Target, the heat shock protein HspQ: MVSTMKTAKFAIGQVVRHRLFPFRGIIFDVDPQFANTDEWYEAIPADVRPRKDQPFYHLLAENAETEYIAYVSEQNLLEDQSGEPVRHPQIKEMFDKKPDGRYAPKRQSRH

Starting binder, a nanobody (VHH): QVQLQESGGGLVQAGGSLRLSCTTSGFTSGLRFLSWFRQAPGEEREFVGAIFRTVGFTYYADSVKGRFTISRDNAKNTFYLQMNSLKTEDTAVYYCAAANAGMGSVDPAEFYQYWGQGTQVTVSS

This is the structural model for those sequences.
């Protein structure tokens, strides 16, 4: 049965990896559907262009060489079960690492 | 349709302070990244800092760390650049910029989709 409202498959602080490309990251924000411009979307090569009507995730991402921000559709993400820490420099400021390998958002001070 | 408008530029003596504002309008609900850039005459546009709108995290160029602070007021659709301990090399046109989403680093200008018209900041000795 297909629901008319879809629940996001992944959560903030969860470590995920890309199913096709060799990068992974931590989710720090979620859009319930594609929320960038049509120009950005049309720039994705047509043979790998995801559907807009799914959750899209903002990642603090890394590959073998560098750290960056990524914006990735749900269909292109898999859970990363490696247990390896993510090394993005902004993680320490945004998250606390849990013993189970997940990350919990820091509670931001009101001051 | 998204529009950005800077304000608060002006003339200030070295060692002084100034606060810039950037007001966003249009369909702004998707904007996740807000940023300040600056451009001195004859130079390329230079990254100053960014704020991740929903989570509040900030990131700064090394040249301004400890002196400049970015903050936001989501109720007013406005974000700010507080500039303290100003130096003559901070003289530039300051631009605010925004993006819904992106791939890569937040510091290249190519990351941002929307731009203001700029406000002049002049720091005199």
């Amino acid at each position: 049965m297909v629901s008319t409202m879809k629940t996001a498959k992944f959560a903030i602080g969860q470590v995920v990896r890309h199913r096709l490309f060799p990068f992974r990251g931590i989710i720090f924000d979620v859009d319930p559907q594609f929320a960038n411009t049509d120009e950005w979307y049309e720039a994705i090569p047509a043979d790998v262009r995801p559907r807009k009507d799914q959750p899209f995730y903002h990642l603090l991402a890394e590959n073998a060489e560098t750290e960056y921000i990524a914006y990735v559709s749900e269909q292109n993400l898999l859970e990363d079960q490696s247990g390896e820490p993510v090394r993005h420099p902004q993680i320490k400021e945004m998250f606390d690492k849990k013993p189970d390998g997940r990350y919990a958002p820091k509670r931001q001070s009101r001051h | 349709q998204v529009q950005l408008q800077e304000s608060g530029g002006g003339l200030v003596q070295a060692g002084g302070s100034l606060r810039l504002s950037c007001t966003t309008s249009g369909f702004t609900s998707g904007l996740r990244f807000l940023s300040w850039f600056r451009q001195a005459p004859g130079e390329e546009r230079e990254f100053v800092g960014a704020i991740f709108r929903t989570v509040g995290f900030t990131y700064y160029a090394d040249s301004v760390k400890g002196r400049f602070t970015i903050s936001r007021d989501n109720a007013k659709n406005t974000f700010y650049l507080q500039m303290n301990s100003l130096k003559t090399e901070d003289t530039a046109v300051y631009y605010c910029a925004a993006a819904n989403a992106g791939m890569g680093s937040v510091d290249p200008a190519e990351f941002y989709q929307y731009w203001g018209q700029g406000t002049q900041v002049t720091v005199s000795s």

The site lay across HspQ's strands, where the nonpolar Phe28 and Ile69 accompanied a polar group of Asp29, Asp31 and His58. Target loops contributed Ala35, Asn36 and Gln90, and helices supplied Trp40 and Met94. The nanobody engaged this surface with its three binding loops, CDR1 to CDR3.

All structures and binding outcomes described here were predicted by computation, not measured. Numbering is sequential along each chain rather than by an antibody scheme. Mutated residues belong to the binder, and their contact partners to the target. Each step was compared with the incumbent, the best design up to that point.

## Step 1: positions 103 and 106

In CDR3, Met103 to Ser was paired with Val106 to Tyr. The methionine had rested on target Tyr68 and Ala70, while the valine only grazed Ile69. The pair was computed to be favorable and was carried forward. Ser103 made only light contacts, but Tyr106 settled against target Ile69. Better cover of that nonpolar side chain, less crowding at 103, or both may have helped.

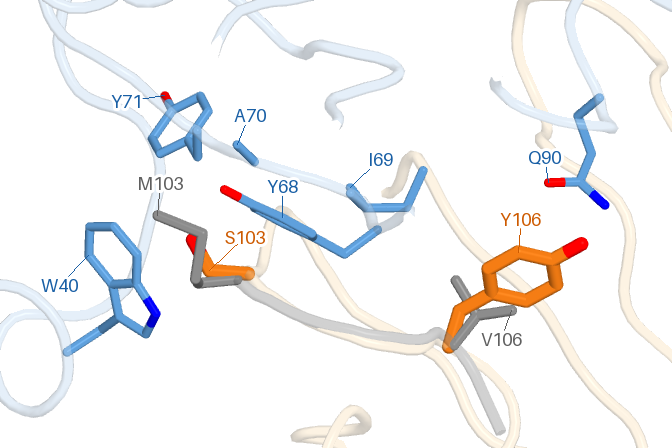
Met103 to Ser and Val106 to Tyr, with old side chains gray, new ones orange, and target residues, including Tyr68, Ile69 and Ala70, blue. These views use one predicted model apiece and draw its polar contacts as dashes; the text counts only contacts that most of the models share.

## Step 2: positions 32 and 104

Arg32 to Asn in CDR1 came with Gly104 to Tyr in CDR3. The arginine had formed salt bridges to target Asp29 and Asp31, and the glycine a backbone-to-backbone hydrogen bond with Ile69. The result was computed to be strongly unfavorable, with no reliable binding arrangement. Plausibly, asparagine could not replace the charge pairing, and tyrosine obstructed the close approach of the backbones.

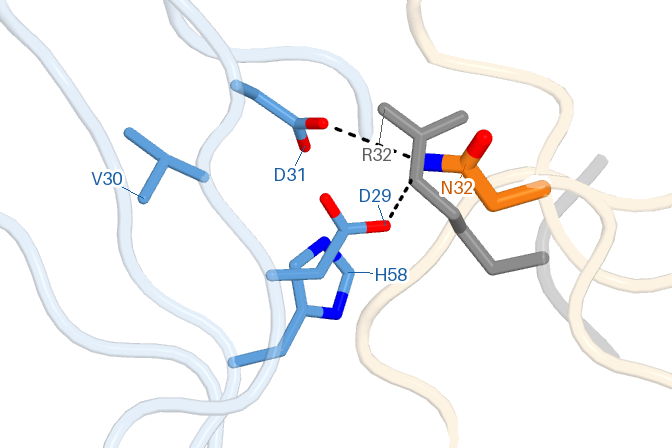
Arg32 to Asn beside target Asp29, Asp31 and His58.

## Step 3: positions 100 and 102

CDR3 received Asn100 to Val and Gly102 to Phe. The asparagine had hydrogen-bonded to the backbone of target Ala35, and the glycine had brushed Asn36, Trp40 and Ile69 through Tyr71. Together they were computed to be highly unfavorable. The binder could not be placed with confidence, perhaps because valine lacked a polar group or the ring found no room.

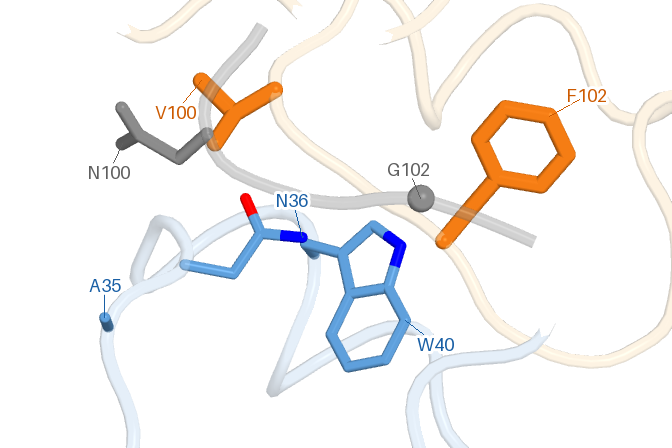
Asn100 to Val and Gly102 to Phe near target Ala35, Asn36 and Trp40.

## Step 4: positions 55 and 57

Val55 to Asn and Phe57 to Met altered CDR2. The valine had lightly touched target Phe28 and Met94, and the ring had lain against Gln90, Glu93 and Met94. This variant was computed to be far less favorable, and its contacts were uncertain. A polar amide and a flexible chain may have suited this partly nonpolar patch poorly.

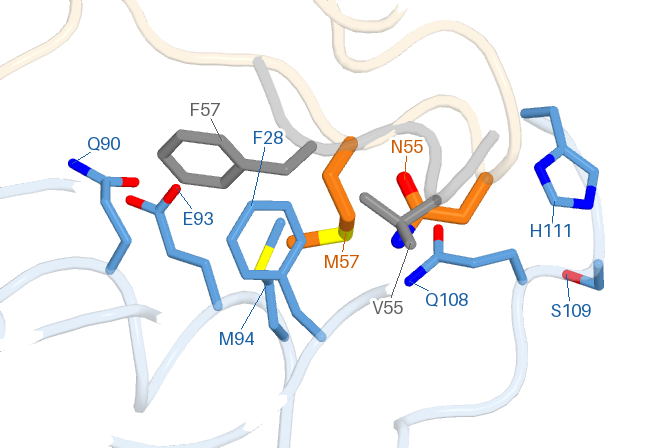
Val55 to Asn and Phe57 to Met with target Phe28, Gln90, Glu93 and Met94.

## Step 5: positions 57 and 102

Phe57 to Val shortened the side chain on target Met94, while Gly102 to Glu put a charge near target Trp40 and Ile69. The effect was computed to be very unfavorable, and no dependable complex emerged. Burying a carboxylate is generally costly, and valine may also have had too little reach.

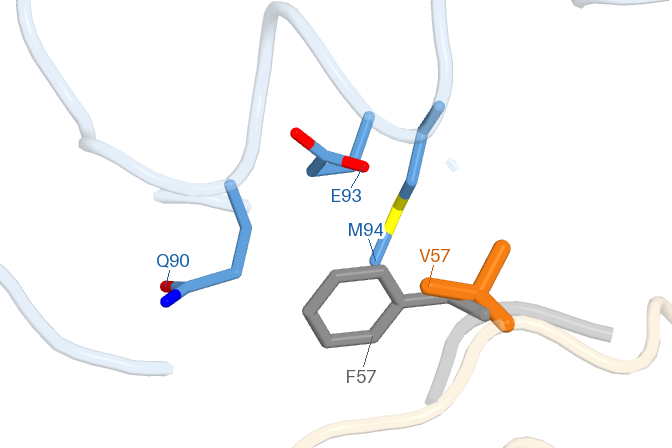
Phe57 to Val, overlaid on the incumbent's pose, with target Gln90, Glu93 and Met94.

## Step 6: positions 54, 57 and 100

Thr54 to Ser, Phe57 to Ser and Asn100 to Leu came together. Thr54, in CDR2, had hydrogen-bonded to target Asp29 and His111; Phe57 had covered Met94, and Asn100 had bonded to Ala35. The trio was computed to be strongly unfavorable, leaving the binding geometry unresolved. Serine retains threonine's hydroxyl, so the lost ring and amide seemed the likelier causes.

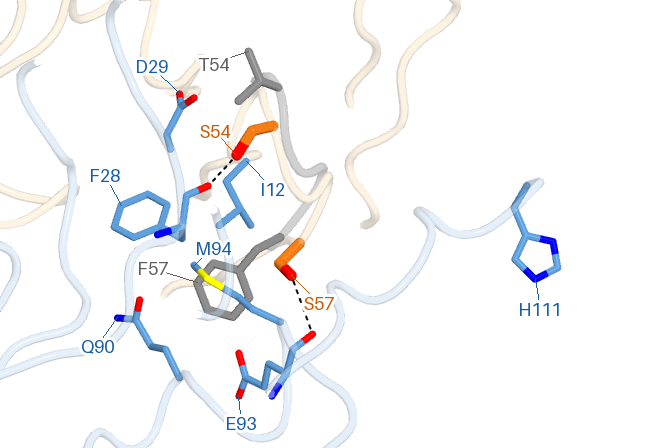
Thr54 to Ser and Phe57 to Ser near target Asp29, Met94 and His111.

## Step 7: positions 53 and 103

Arg53 to Asn in CDR2 accompanied Ser103 to Ile. Both old residues had made only glancing contacts, the arginine with target His111 and the serine with Trp40 and Ile69 through Tyr71. Computed to be much less favorable, this variant had no trustworthy placement. Those faint contacts explained little, although branched isoleucine may have crowded CDR3.

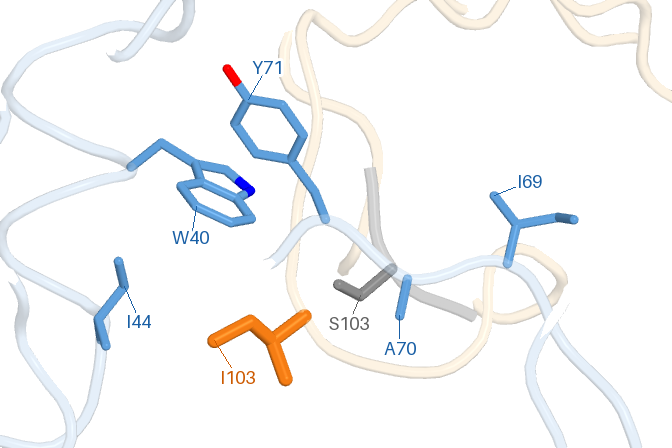
Ser103 to Ile among target Trp40, Ile69, Ala70 and Tyr71.

## Step 8: positions 59 and 100

Tyr59 to His changed a CDR2 residue that skimmed target Gln90, and Asn100 to Thr changed the partner of Ala35 and Asn36. The combination was computed to be unfavorable. His59 stayed peripheral. Thr100 kept the bond to Ala35 but no longer leaned on Asn36, and binder Ala101 lost its backbone hydrogen bond to that residue. A looser hold on this target loop probably contributed.

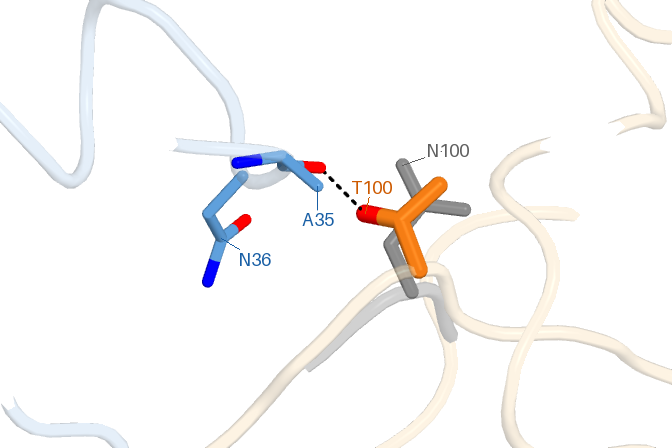
Asn100 to Thr beside target Ala35 and Asn36.

## Step 9: positions 30 and 33

CDR1 received Gly30 to Asn and Phe33 to Trp. The glycine had lacked a steady partner, whereas the phenylalanine had sat against target Phe28 and Ile69. These mutations were computed to be favorable and joined the incumbent. Asn30 reached target Ala35, and Trp33 kept both nonpolar partners, perhaps covering them more fully. Contacts shifted elsewhere too: binder Phe52 traded target Ile69 and Met94 for Asp29 and His58, and binder Arg32 lost its salt bridge to Asp29.

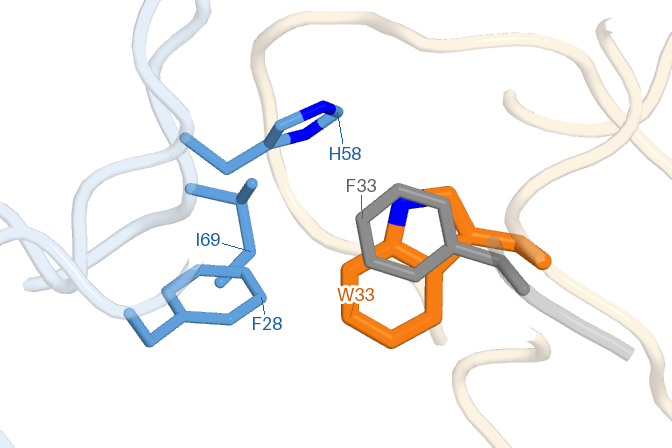
Phe33 to Trp with target Phe28, His58 and Ile69.

## Step 10: positions 52 and 57

Phe52 to Tyr and Phe57 to Leu changed two CDR2 rings on target Phe28. The first had also met Asp29 and His58, the second Met94. This pairing was computed to be unfavorable. Tyr52 added hydrogen bonds to Asp29 and His58, but neither Leu57 nor binder Trp33 held on to Phe28. The new bonds, which compete with water, apparently did not repay the lost nonpolar contact.

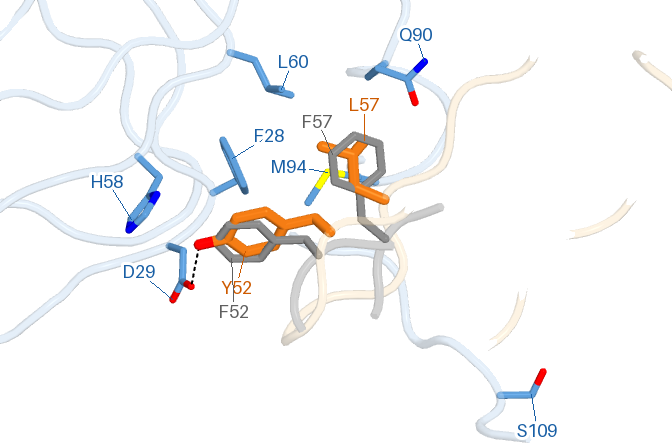
Phe52 to Tyr and Phe57 to Leu near target Phe28, Asp29, His58 and Met94.

## Step 11: positions 32 and 57

Arg32 to His replaced the salt-bridge partner of target Asp31, and Phe57 to Ser replaced the ring on Phe28 and Met94. The change was computed to be severely unfavorable, with no well-defined complex. Histidine is mostly neutral and serine small and polar, so charge pairing and nonpolar burial probably both suffered.

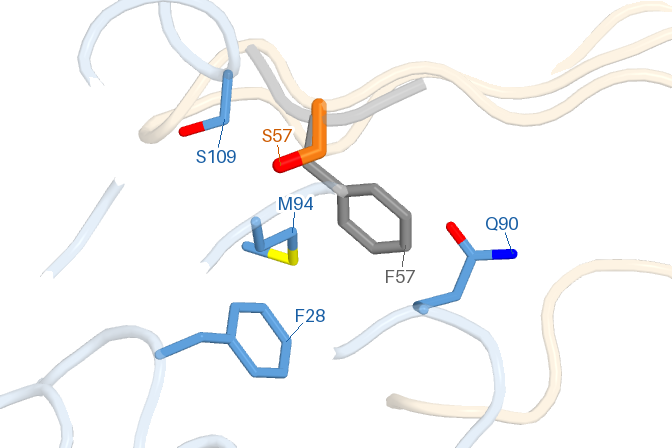
Phe57 to Ser, superimposed on the incumbent's pose, with target Phe28, Gln90 and Met94.

## Step 12: positions 100 and 103

Asn100 to Tyr and Ser103 to Tyr put two rings into CDR3. In the incumbent, the asparagine hydrogen-bonded to target Asn36 and the serine to the backbone of Tyr71. The rings were computed to be highly unfavorable. Tyr100 lay against target Thr37 and Tyr103 against Trp40 and Ala70, but both hydrogen bonds vanished, as did one from binder Gln113 to Asn36. Bulk seemed a poor substitute for these polar contacts.

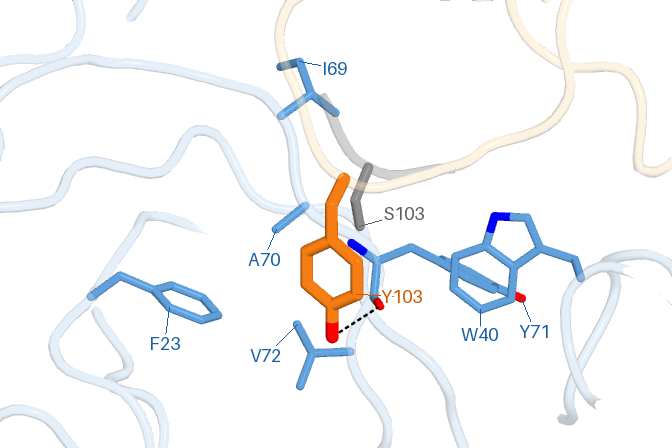
Ser103 to Tyr among target Trp40, Ala70 and Tyr71.

## Step 13: positions 57, 59 and 105

Phe57 to Leu was combined with Tyr59 to Asn and, in CDR3, Ser105 to Ala. Phe57 had contacted target Phe28 and Met94, Tyr59 had rested on Gln90, and Ser105 had grazed Glu67. The set was computed to be favorable and was kept. Leu57 touched target Phe28, Gln90 and Met94, while Asn59 and Ala105 made only faint contacts. Binder Val55 gained Met94 as a partner, and the backbone of binder Thr58 bonded to Gln90. Smaller side chains may have let CDR2 settle closer, though leucine's different showing in step 10 suggested that context mattered.

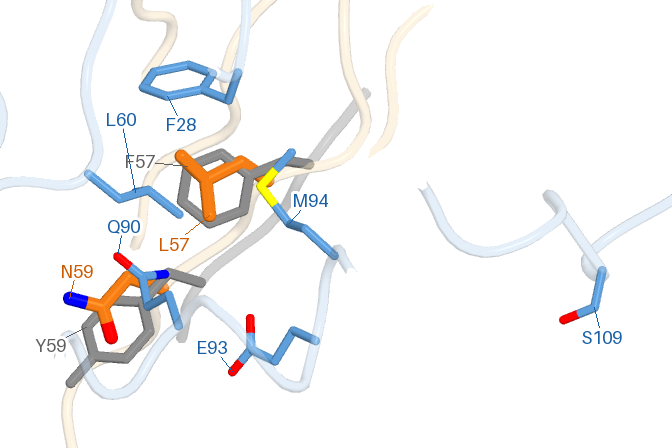
Phe57 to Leu and Tyr59 to Asn beside target Phe28, Gln90 and Met94.

## Step 14: positions 52, 101 and 102

The mutations were Phe52 to Met, Ala101 to Val and Gly102 to Thr. Phe52 had lain on target Phe28, Asp29 and His58; Ala101 had engaged Asn36 and Tyr71, and Gly102 had brushed both. The outcome was computed to be very unfavorable, with no credible binding mode. Adjacent branched residues may have distorted CDR3, though losing the ring could also have been responsible.

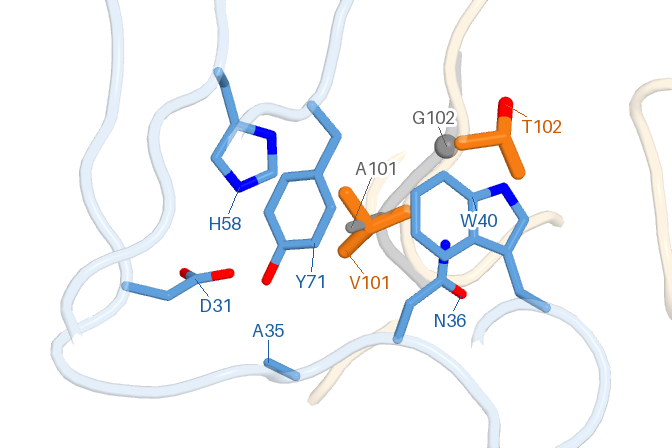
Ala101 to Val and Gly102 to Thr near target Asn36, Trp40 and Tyr71.

## Step 15: positions 32 and 109

Arg32 to Lys came with Ala109 to Leu in CDR3. The arginine had paired with target Asp31 and leaned on His58, while the alanine had no lasting target contact. This variant was computed to be far less favorable and could not be positioned reliably. Lysine kept the charge, so arginine's reach and flat guanidinium group may have mattered, or Leu109 may have disturbed its own loop.

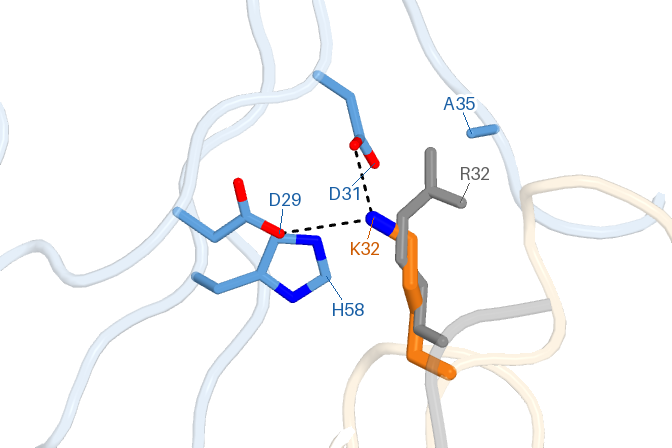
Arg32 to Lys with target Asp29, Asp31 and His58.

## Step 16: positions 59 and 112

Asn59 to Tyr was paired with Tyr112 to Trp in CDR3. The asparagine had just reached target Gln90, and Tyr112 had no regular partner on HspQ. The two were computed to be strongly unfavorable. Tyr59 contacted target Ile69 and Gln90 and hydrogen-bonded to His88, while Trp112 remained unengaged. However, binder Trp33 lost target Phe28, and binder Tyr106 lost its hydrogen bond to Gln90. Either larger residue may have shifted the interface.

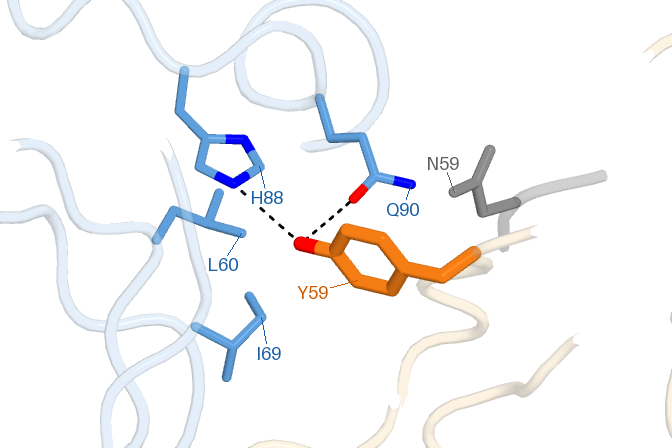
Asn59 to Tyr near target Leu60, Ile69, His88 and Gln90.

## The resulting design

The incumbent from step 13 was the best overall and was computed to be far more favorable than the start. It carried Gly30 to Asn, Phe33 to Trp, Phe57 to Leu, Tyr59 to Asn, Met103 to Ser, Ser105 to Ala and Val106 to Tyr.

Final sequence: QVQLQESGGGLVQAGGSLRLSCTTSGFTSNLRWLSWFRQAPGEEREFVGAIFRTVGLTNYADSVKGRFTISRDNAKNTFYLQMNSLKTEDTAVYYCAAANAGSGAYDPAEFYQYWGQGTQVTVSS

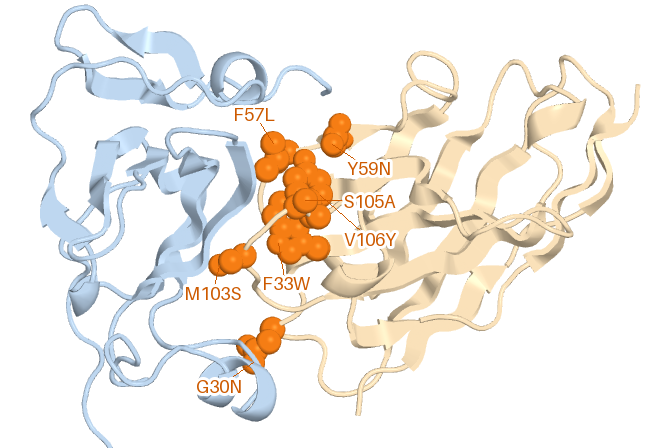
The final complex, with HspQ pale blue, the nanobody pale orange, and side chains differing from the start as orange spheres.

## What HspQ wanted from a binder

The predictions favored aromatic or nonpolar side chains over target Phe28, Ile69 and Met94, supplied by binder Trp33, Phe52, Val55, Leu57 and Tyr106. Around them, they favored specific polar partners: binder Arg32 for target Asp31, Thr54 for Asp29, and Asn100 and Gln113 for Asn36. Small residues at binder positions 101 to 104 accompanied hydrogen bonds to target Asn36 and the backbones of Ile69 and Tyr71.

They disfavored variants that replaced binder Arg32 or Asn100, enlarged that compact CDR3 stretch, shrank position 57 to valine or serine, or gained contacts at the expense of target Phe28. Because every step combined mutations, these preferences were inferred from the pattern, and none was established for a single residue.